The target is a sulfur carrier protein from Sedimentibacter. Its site is a largely hydrophobic patch of strands, together with nearby loops, a helix residue and the C-terminal tail.

Target: MITVNNREIEFHQGMTLAEAIKESGEMLDTMTIVFMDDNVFQHDKLHEKMLEGFENIKLLKIVSGG

Starting antibody Fv: VH: QVQLVQSGAEVKKPGSSVKVSCKASGGSSLLDVISWVRQAPGQGLEWMGWIIVNTGKTNYAQKFQGRVIITADESSNTAYMELNSLKSEDTAVYYCAKNMLISGPGNPNGVTLVPDIWGQGTMVTVSS VL: DIVLTQTPLSLPVSLGDQASISCRSSQSLLDSDGTSDLHWYLQKPGQSPKLLIYKTSNRASGVPDRFSGSGSGTDFTLKISRVEAEDLGVYFCSQLTHSGTTTFGAGTKLELK

Backbone model:
């Protein structure tokens, strides 16, 4: 089972990190840090990262001050 | 524990440029958001900008727009700050800092930035 | 821009005294969750700043419990219940705006009488 910000995403063979984020419906912009299992991923490498089906993905958006 | 090690002191002439490096080491931590802050002798702290290492997105203080370039090389765990068109007023200790990411208001996936781990500082002296 | 005004600029103390340092923001720092994004640093001579308190009242790792932070909105206070020699130095408050800019107070020097 794959999660993106604690939302469950259906795994399919060949699924990439980019696809899981897209299927989550989360916004991915230049203010977003992508974590997977304690690792930070470059946005231009997301399409290269193949998932195994058990990853926990966190998208942390920088928000600050009023 | 992550440590930030900066390049050595530099003496520069007005009108020149300086590029200060900030290398992260110690454990598995990587640079995520790096801030640059300077301190003129006997003065307070002045924020220059930050970079989100994994996207290359920068945010610069208005005072330094057009003169500062902050970059990062994720493969070497090193961030850089370049300040162009140096003036004597740019004489300062320049610090890099790795930010702690803390949950933002009402959204557990929104984070604020708090400079937490600081480099040792790099003295840049600009003199005629 | 948000201006942080610290008072006093210099605070002479004896060891064992209670110390109190004020930081006032030109605009409210209150977020929708009731927290305020105001932080405190200590810089000892010849050293880098060290984070003491984040988000008004949370102590950073390894910071003794004699340090406490309080306040909300525009008015914030750092207190040291019993000053020790290692607490001497310059204290800065800091905040980060929504646009991602950071500002610092001018500093308060905690020094021996």
């Amino acid at each position: 089972m794959i999660t993106v910000n604690n939302r469950e995403i259906e795994f399919h063979q060949g699924m990439t990190l980019a696809e899981a984020i897209k299927e989550s419906g989360e916004m991915l912009d230049t203010m977003t840090i992508v974590f997977m299992d304690d690792n930070v991923f470059q946005h231009d490498k997301l399409h290269e990262k193949m998932l195994e089906g058990f990853e926990n993905i966190k998208l942390l958006k920088i928000v600050s001050g009023g | 524990q992550v440590q930030l090690v900066q390049s050595g002191a530099e003496v520069k002439k007005p009108g020149s440029s300086v590029k200060v490096s900030c290398k992260a080491s110690g454990g598995s931590s990587l640079l995520d958001v790096i801030s640059w802050v300077r301190q003129a002798p006997g003065q307070g702290l002045e924020w220059m900008g930050w970079i989100i290492v994994n996207t290359g997105k920068t945010n610069y203080a208005q005072k330094f727009q057009g003169r500062v370039i902050i970059t990062a090389d994720e493969s070497s765990n090193t961030a850089y700050m370049e300040l162009n068109s140096l003036k004597s007023e740019d004489t300062a200790v320049y610090y890099c800092a790795k930010n702690m990411l803390i949950s933002g208001p009402g959204n557990p996936n929104g984070v604020t930035l708090v400079p937490d781990i600081w480099g040792q500082g790099t003295m840049v002296t600009v003199s005629s | 821009d948000i201006v942080l005004t610290q008072t006093p600029l210099s605070l002479p103390v004896s060891l064992g005294d209670q110390a109190s340092i004020s930081c006032r923001s030109s605009q409210s720092l209150l977020d929708s969750d009731g927290t305020s994004d105001l932080h405190w640093y200590l810089q000892k001579p010849g050293q880098s700043p060290k984070l003491l308190i984040y988000k008004t009242s949370n102590r950073a790792s390894g910071v003794p419990d004699r340090f406490s932070g309080s306040g909300s909105g525009t008015d914030f206070t750092l207190k040291i219940s019993r000053v020790e020699a290692e607490d001497l130095g310059v204290y800065f408050c800091s905040q980060l705006t929504h646009s991602g800019t950071t500002t610092f107070g001018a500093g308060t020097k905690l020094e021996l009488k």

H: and L: mark the binder's heavy and light chains, each numbered sequentially; unprefixed residues are the target's. All structures and outcomes here are computed rather than measured, so real binding may differ.

## Step 1

Is binding preserved, improved or reduced with tyrosine in place of H:Val33?

Prediction: Preserved. In CDR-H1, valine grazes Ile33 and Ile62. Tyrosine rests against Ile62, but H:Trp50 loses Met31, perhaps cancelling the benefit. The starting design remains the parent sequence.

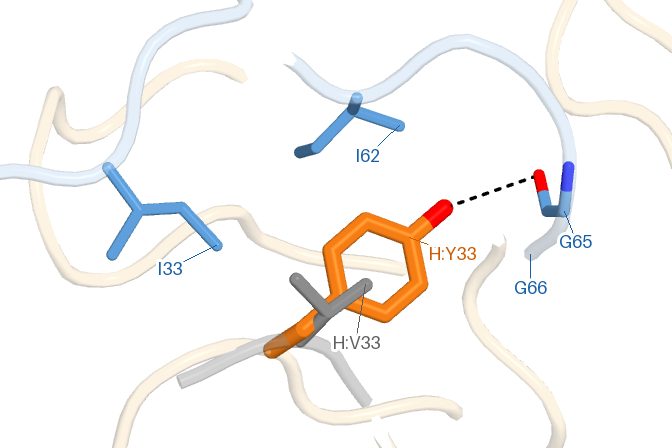
Tyrosine (orange) in place of H:Val33 (gray), with target residues Ile33, Ile62, Gly65 and Gly66 in blue. In every panel, a dashed line is a polar contact in that particular model; only those that persist from model to model count as bonds in the text.

## Step 2

What verdict would you give valine in place of L:Leu96?

Prediction: Neutral; binding is flat. Either side chain at this CDR-L3 position only brushes Ser64 and Gly65, so shortening it probably matters little. Leucine stays.

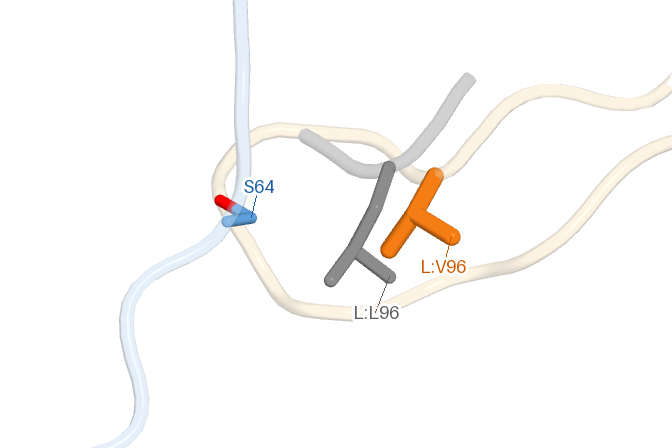
Valine in place of L:Leu96, near Ser64.

## Step 3

Do arginine in place of H:Thr55 and valine in place of H:Asn109 make a gain-of-binding variant?

Prediction: No, it loses binding. In CDR-H2, threonine contacts Thr30 and His43 and hydrogen-bonds to Thr30's backbone. In CDR-H3, asparagine touches Asn5, pairs backbones with Lys61 and hydrogen-bonds to Lys58, which valine's side chain cannot do. The discarded variant has no reliable pose, and either mutation could be responsible.

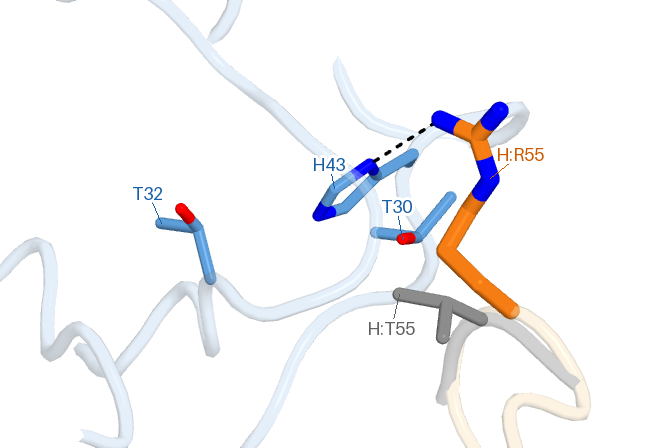
Arginine in place of H:Thr55, with Thr30, Thr32 and His43.

## Step 4

Is binding preserved, improved or reduced with serine in place of L:Asp31?

Prediction: Preserved. This CDR-L1 aspartate skims Gly66, and serine skims Gly65 and Gly66, so the charge seems dispensable. The parent sequence stands.

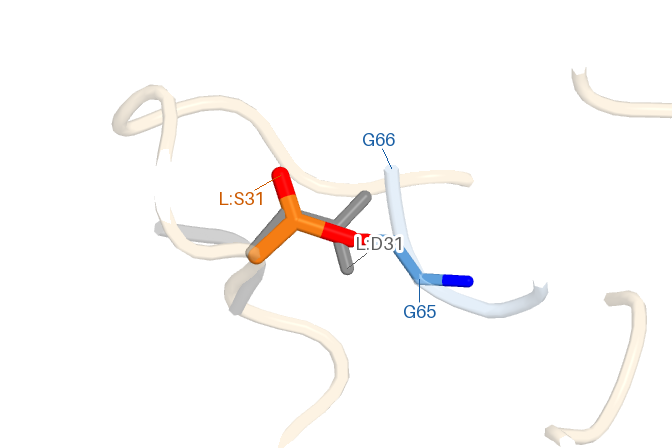
Serine in place of L:Asp31, old binder overlaid on the new pose, near Gly65 and Gly66.

## Step 5

What verdict would you give leucine in place of L:Gly100?

Prediction: Favourable; binding goes up. Glycine makes no lasting contact from CDR-L3, whereas leucine reaches Ile62, Val63 and Ser64, plausibly burying exposed nonpolar surface. H:Asn54 also picks up Ile33. Leucine joins the parent sequence.

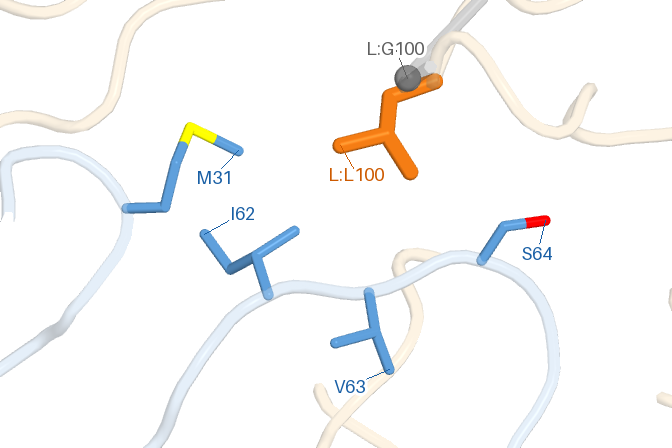
Leucine in place of L:Gly100, with Ile62, Val63 and Ser64.

## Step 6

Is binding gained with glycine in place of H:Val33, aspartate in place of H:Val111, valine in place of H:Thr112 and asparagine in place of L:Asp33?

Prediction: No, it falls sharply. In CDR-H3, H:Val111 lies against Leu60 and Ile62 and pairs backbones with Lys61 and Val63; the other three make little or no contact. Burying a charge there is the likeliest cause, though the variant cannot be placed confidently. None is kept.

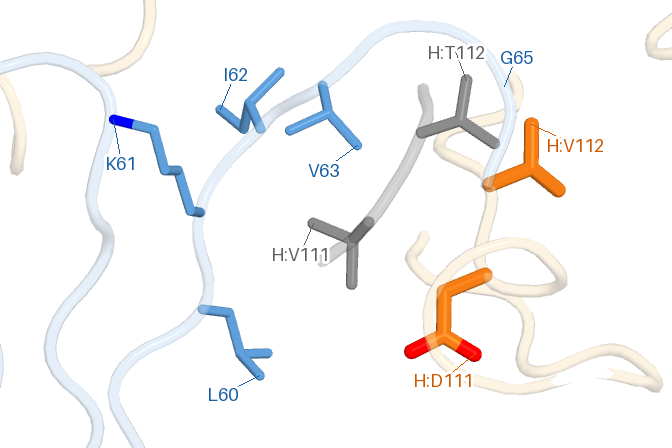
Aspartate and valine in place of H:Val111 and H:Thr112, overlaid on the earlier pose beside Leu60 to Val63.

## Step 7

Is binding preserved, improved or reduced with glutamine in place of H:Asn54 and tyrosine in place of H:Gly104?

Prediction: Improved. In CDR-H2, the longer amide keeps Ile33 and Val40, adds packing against Phe41 and His43, and trades a hydrogen bond to Phe41's backbone for bonds to His43 and Val34's backbone. In CDR-H3, where glycine had no steady partner, tyrosine covers Val63 and Gly65 and hydrogen-bonds to the latter's backbone. Either could help, and both are kept.

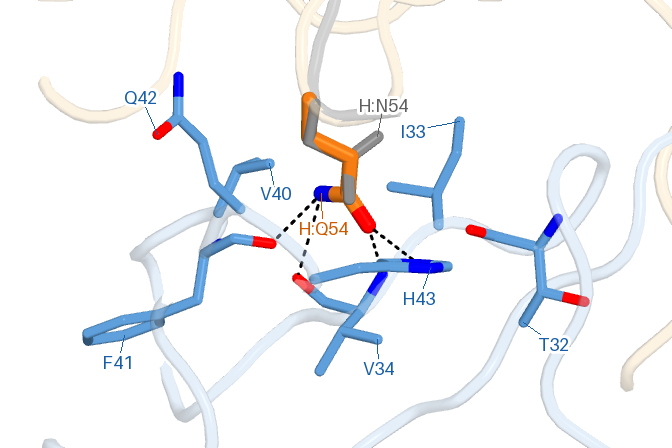
Glutamine in place of H:Asn54, with Ile33, Val34, Val40, Phe41 and His43.

## Step 8

What verdict would you give threonine in place of H:Asp32, arginine in place of H:Thr55, histidine in place of H:Leu101 and tryptophan in place of H:Leu113?

Prediction: Very unfavourable; binding drops steeply. The CDR-H3 leucines meet Phe35 and Ile62 respectively, where polarity or bulk may fit poorly. Arginine again removes the hydroxyl beside Thr30, while H:Asp32 had only faint contacts. With four mutations and no dependable pose, the cause stays open. The parent sequence stands.

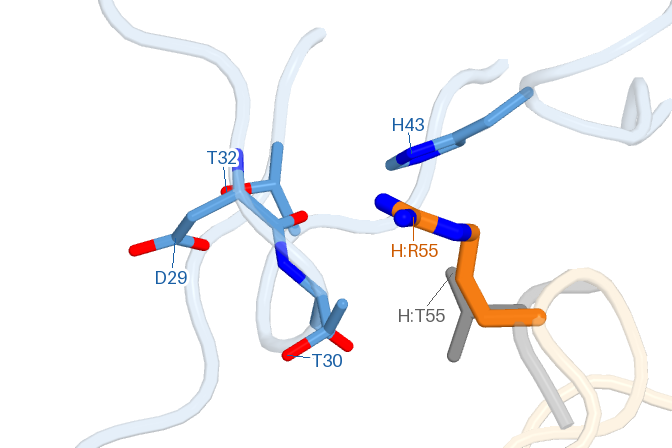
Arginine in place of H:Thr55, overlaid on the earlier pose near Thr30 and His43.

## Step 9

Is binding gained with arginine in place of H:Ser28, aspartate in place of H:Ile52, phenylalanine in place of H:Val111 and glutamine in place of L:Ser32?

Prediction: No, much is lost. The serines are peripheral, but H:Ile52 sits against Met31 and Ile62, and H:Val111 against Leu60 and Ile62. A buried charge or an oversized ring could disrupt this patch, although no trustworthy pose emerges to show it. All four are dropped.

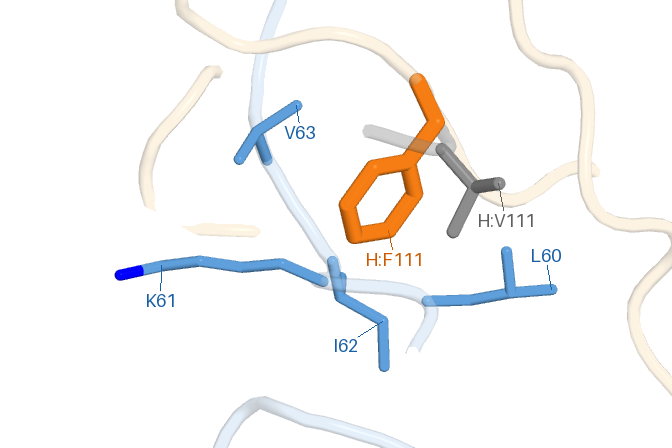
Phenylalanine in place of H:Val111, overlaid on the earlier pose beside Leu60 to Val63.

## Step 10

Is binding preserved, improved or reduced with isoleucine in place of H:Val111?

Prediction: Reduced. Isoleucine keeps valine's packing and backbone pairing, so local contacts do not explain the result. Elsewhere, H:Gln54 loses its hydrogen bond to His43. Space may be tight even for one extra carbon, and valine stays.

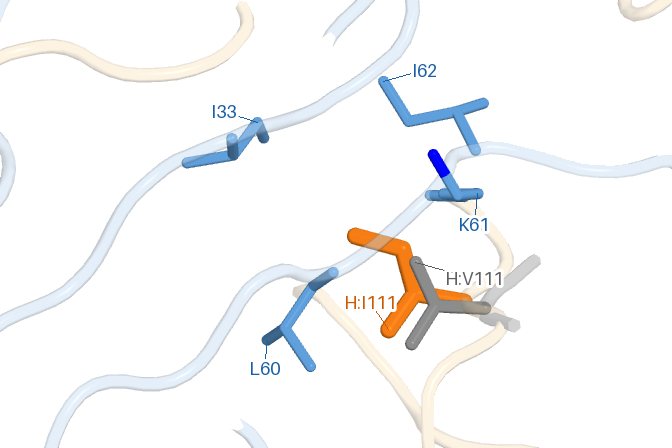
Isoleucine in place of H:Val111, with Leu60, Lys61 and Ile62.

## Step 11

What verdict would you give arginine in place of L:Leu100?

Prediction: Unfavourable; binding goes down. Arginine keeps Ser64 but exchanges Ile62 for Met31, while H:Tyr104 lets go of Gly65 and framework H:Glu74 loses its hydrogen bond to Gln42. Charge probably suits this nonpolar spot poorly. Leucine remains.

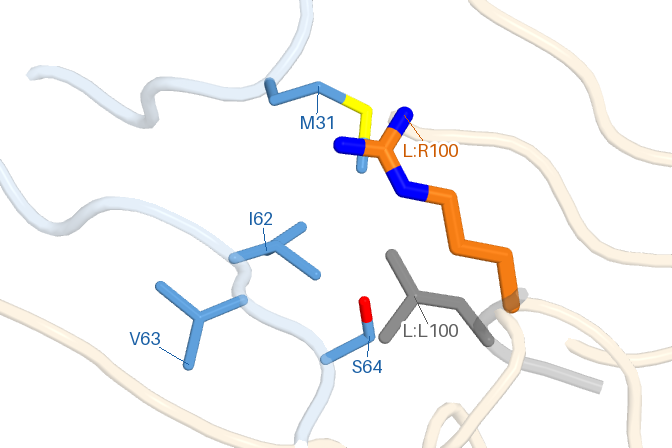
Arginine in place of L:Leu100, with Met31, Ile62 and Ser64.

## Step 12

Should threonine in place of H:Asp32 be considered a gain-of-binding variant?

Prediction: Yes, it gains greatly. In CDR-H1, aspartate hardly reaches Ile33 and Phe35, while threonine settles against both, presumably offering a methyl group where a charge was unwelcome. H:Gln54 shifts from Ile33 to Gln42 and loses its hydrogen bonds to Val34 and His43, which thus seem inessential. Threonine is kept; its companions in step 8 apparently masked its benefit.

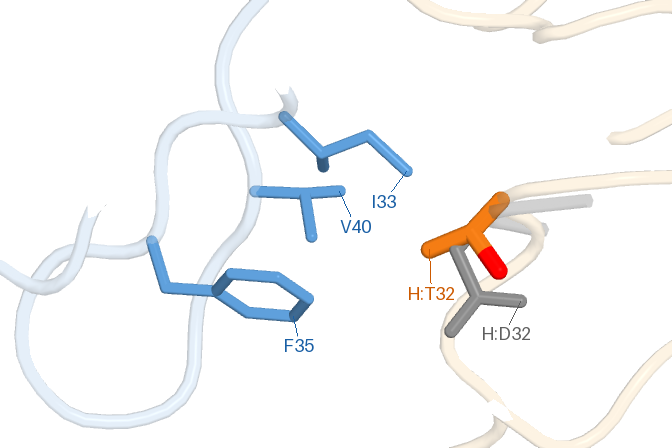
Threonine in place of H:Asp32, with Ile33, Phe35 and Val40.

## Step 13

Is binding preserved, improved or reduced with isoleucine in place of H:Leu30, arginine in place of H:Val53, serine in place of H:Thr55 and histidine in place of H:Gly110?

Prediction: Improved. Isoleucine retains Phe35 and Val40, and serine retains Thr30 and His43. Arginine's backbone adds a hydrogen bond to Gln42, and histidine firms up a faint contact with Val63. H:Gln54 now pairs backbones with His43, though H:Thr32 loses Phe35 and H:Ile52 loses Ile33. All four carry forward, with no way to divide the credit.

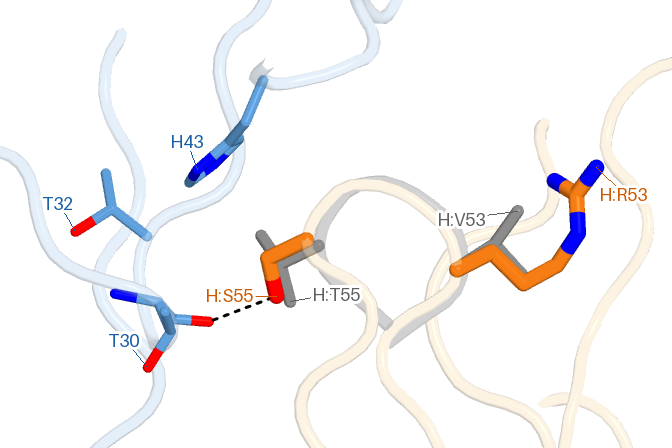
Serine and arginine in place of H:Thr55 and H:Val53, with Thr30, Thr32 and His43.

## Step 14

What verdict would you give alanine in place of H:Gln54, tyrosine in place of H:Thr112, aspartate in place of L:His98 and methionine in place of L:Leu100?

Prediction: Very unfavourable; binding goes far down. Alanine gives up packing against Val40, Phe41 and Gln42, and aspartate loses histidine's backbone hydrogen bond to Ser64. Tyrosine reaches Ser64 and methionine adds Met31 and Gly65, but these contacts apparently cannot compensate. None is kept.

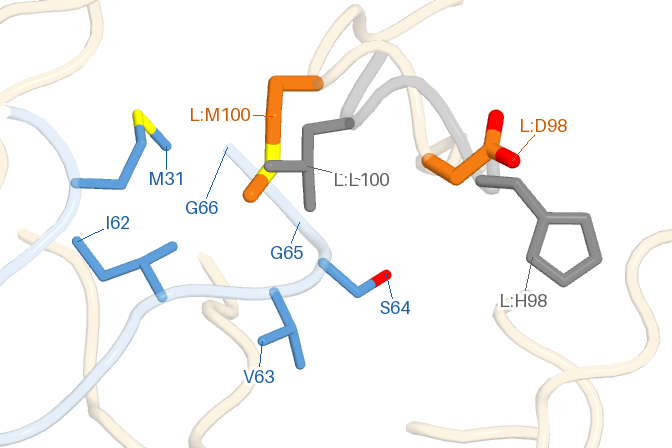
Methionine and aspartate in place of L:Leu100 and L:His98, with Met31 and Ile62 to Gly66.

## Step 15

Should asparagine in place of H:Gln54 be considered a gain-of-binding variant?

Prediction: No, it loses binding. The shorter amide regains Ile33 and the hydrogen bond to Phe41's backbone but stops packing against Phe41 and Gln42, and H:Arg53 loses its bond to Gln42. Glutamine's reach appears to matter, and it stays.

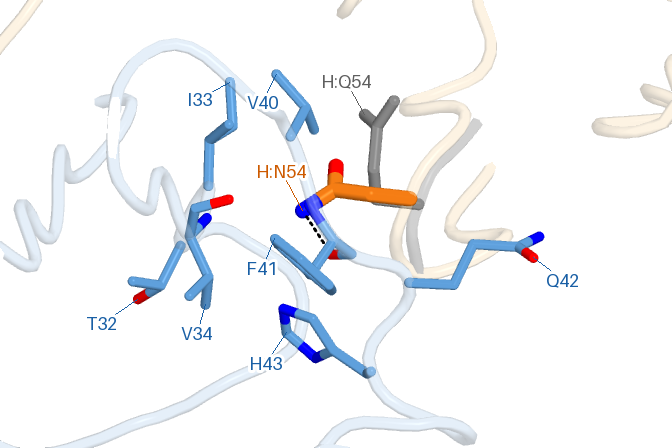
Asparagine in place of H:Gln54, with Ile33 and Val40 to His43.

## Step 16

Is binding preserved, improved or reduced with glycine in place of H:Tyr104 and asparagine in place of H:His110?

Prediction: Preserved. Asparagine still meets Val63, while glycine forfeits tyrosine's contacts with Val63 and Gly65. The ring seems to contribute little, suggesting that glutamine mattered more in step 7. The parent sequence is unchanged.

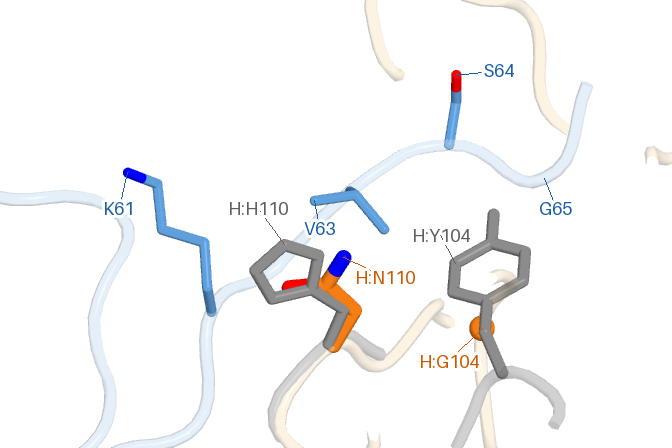
Glycine and asparagine in place of H:Tyr104 and H:His110, near Val63 and Gly65.

## Step 17

What verdict would you give phenylalanine in place of H:Leu113?

Prediction: Neutral; binding is flat. Both hydrophobic side chains lean on Ile62. L:Ser32 gains a hydrogen bond to Gly65's backbone while L:Leu100 loses Ile62 and Val63, possibly an even trade. Leucine stays.

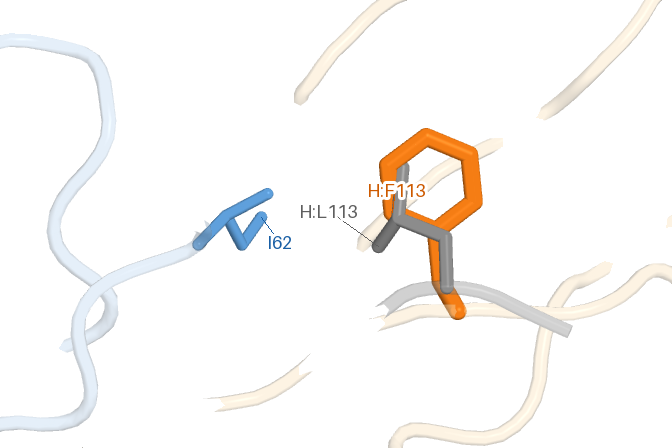
Phenylalanine in place of H:Leu113, beside Ile62.

## What the target wants

The best design comes from step 13 and is predicted to bind far better than the start, with a confidently modelled interface.

Final sequence: VH: QVQLVQSGAEVKKPGSSVKVSCKASGGSSILTVISWVRQAPGQGLEWMGWIIRQSGKTNYAQKFQGRVIITADESSNTAYMELNSLKSEDTAVYYCAKNMLISYPGNPNHVTLVPDIWGQGTMVTVSS VL: DIVLTQTPLSLPVSLGDQASISCRSSQSLLDSDGTSDLHWYLQKPGQSPKLLIYKTSNRASGVPDRFSGSGSGTDFTLKISRVEAEDLGVYFCSQLTHSLTTTFGAGTKLELK

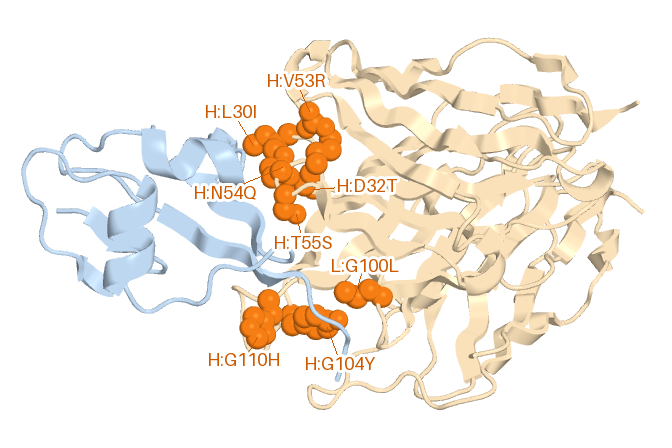
The final complex, with the target pale blue, the binder pale orange and side chains that differ from the start as orange spheres.

The predictions favour nonpolar cover around Ile62. That means valine at H:111, its backbone paired with Lys61 and Val63, and leucine at L:100, supported by H:Ile52 and leucine or phenylalanine at H:113. Near Ile33 and Phe35, they strongly prefer threonine to aspartate at H:32. Along Val40 to His43, they favour glutamine's reach at H:54, with a small hydroxyl side chain at H:55 for Thr30's backbone. Side chains that mainly meet the terminal glycines appear to matter less.

They argue against arginine at L:100, enlarging H:111 and shortening H:54. Arginine at H:55 and aspartate at H:52 or H:111 also look risky, although these appear only alongside other mutations.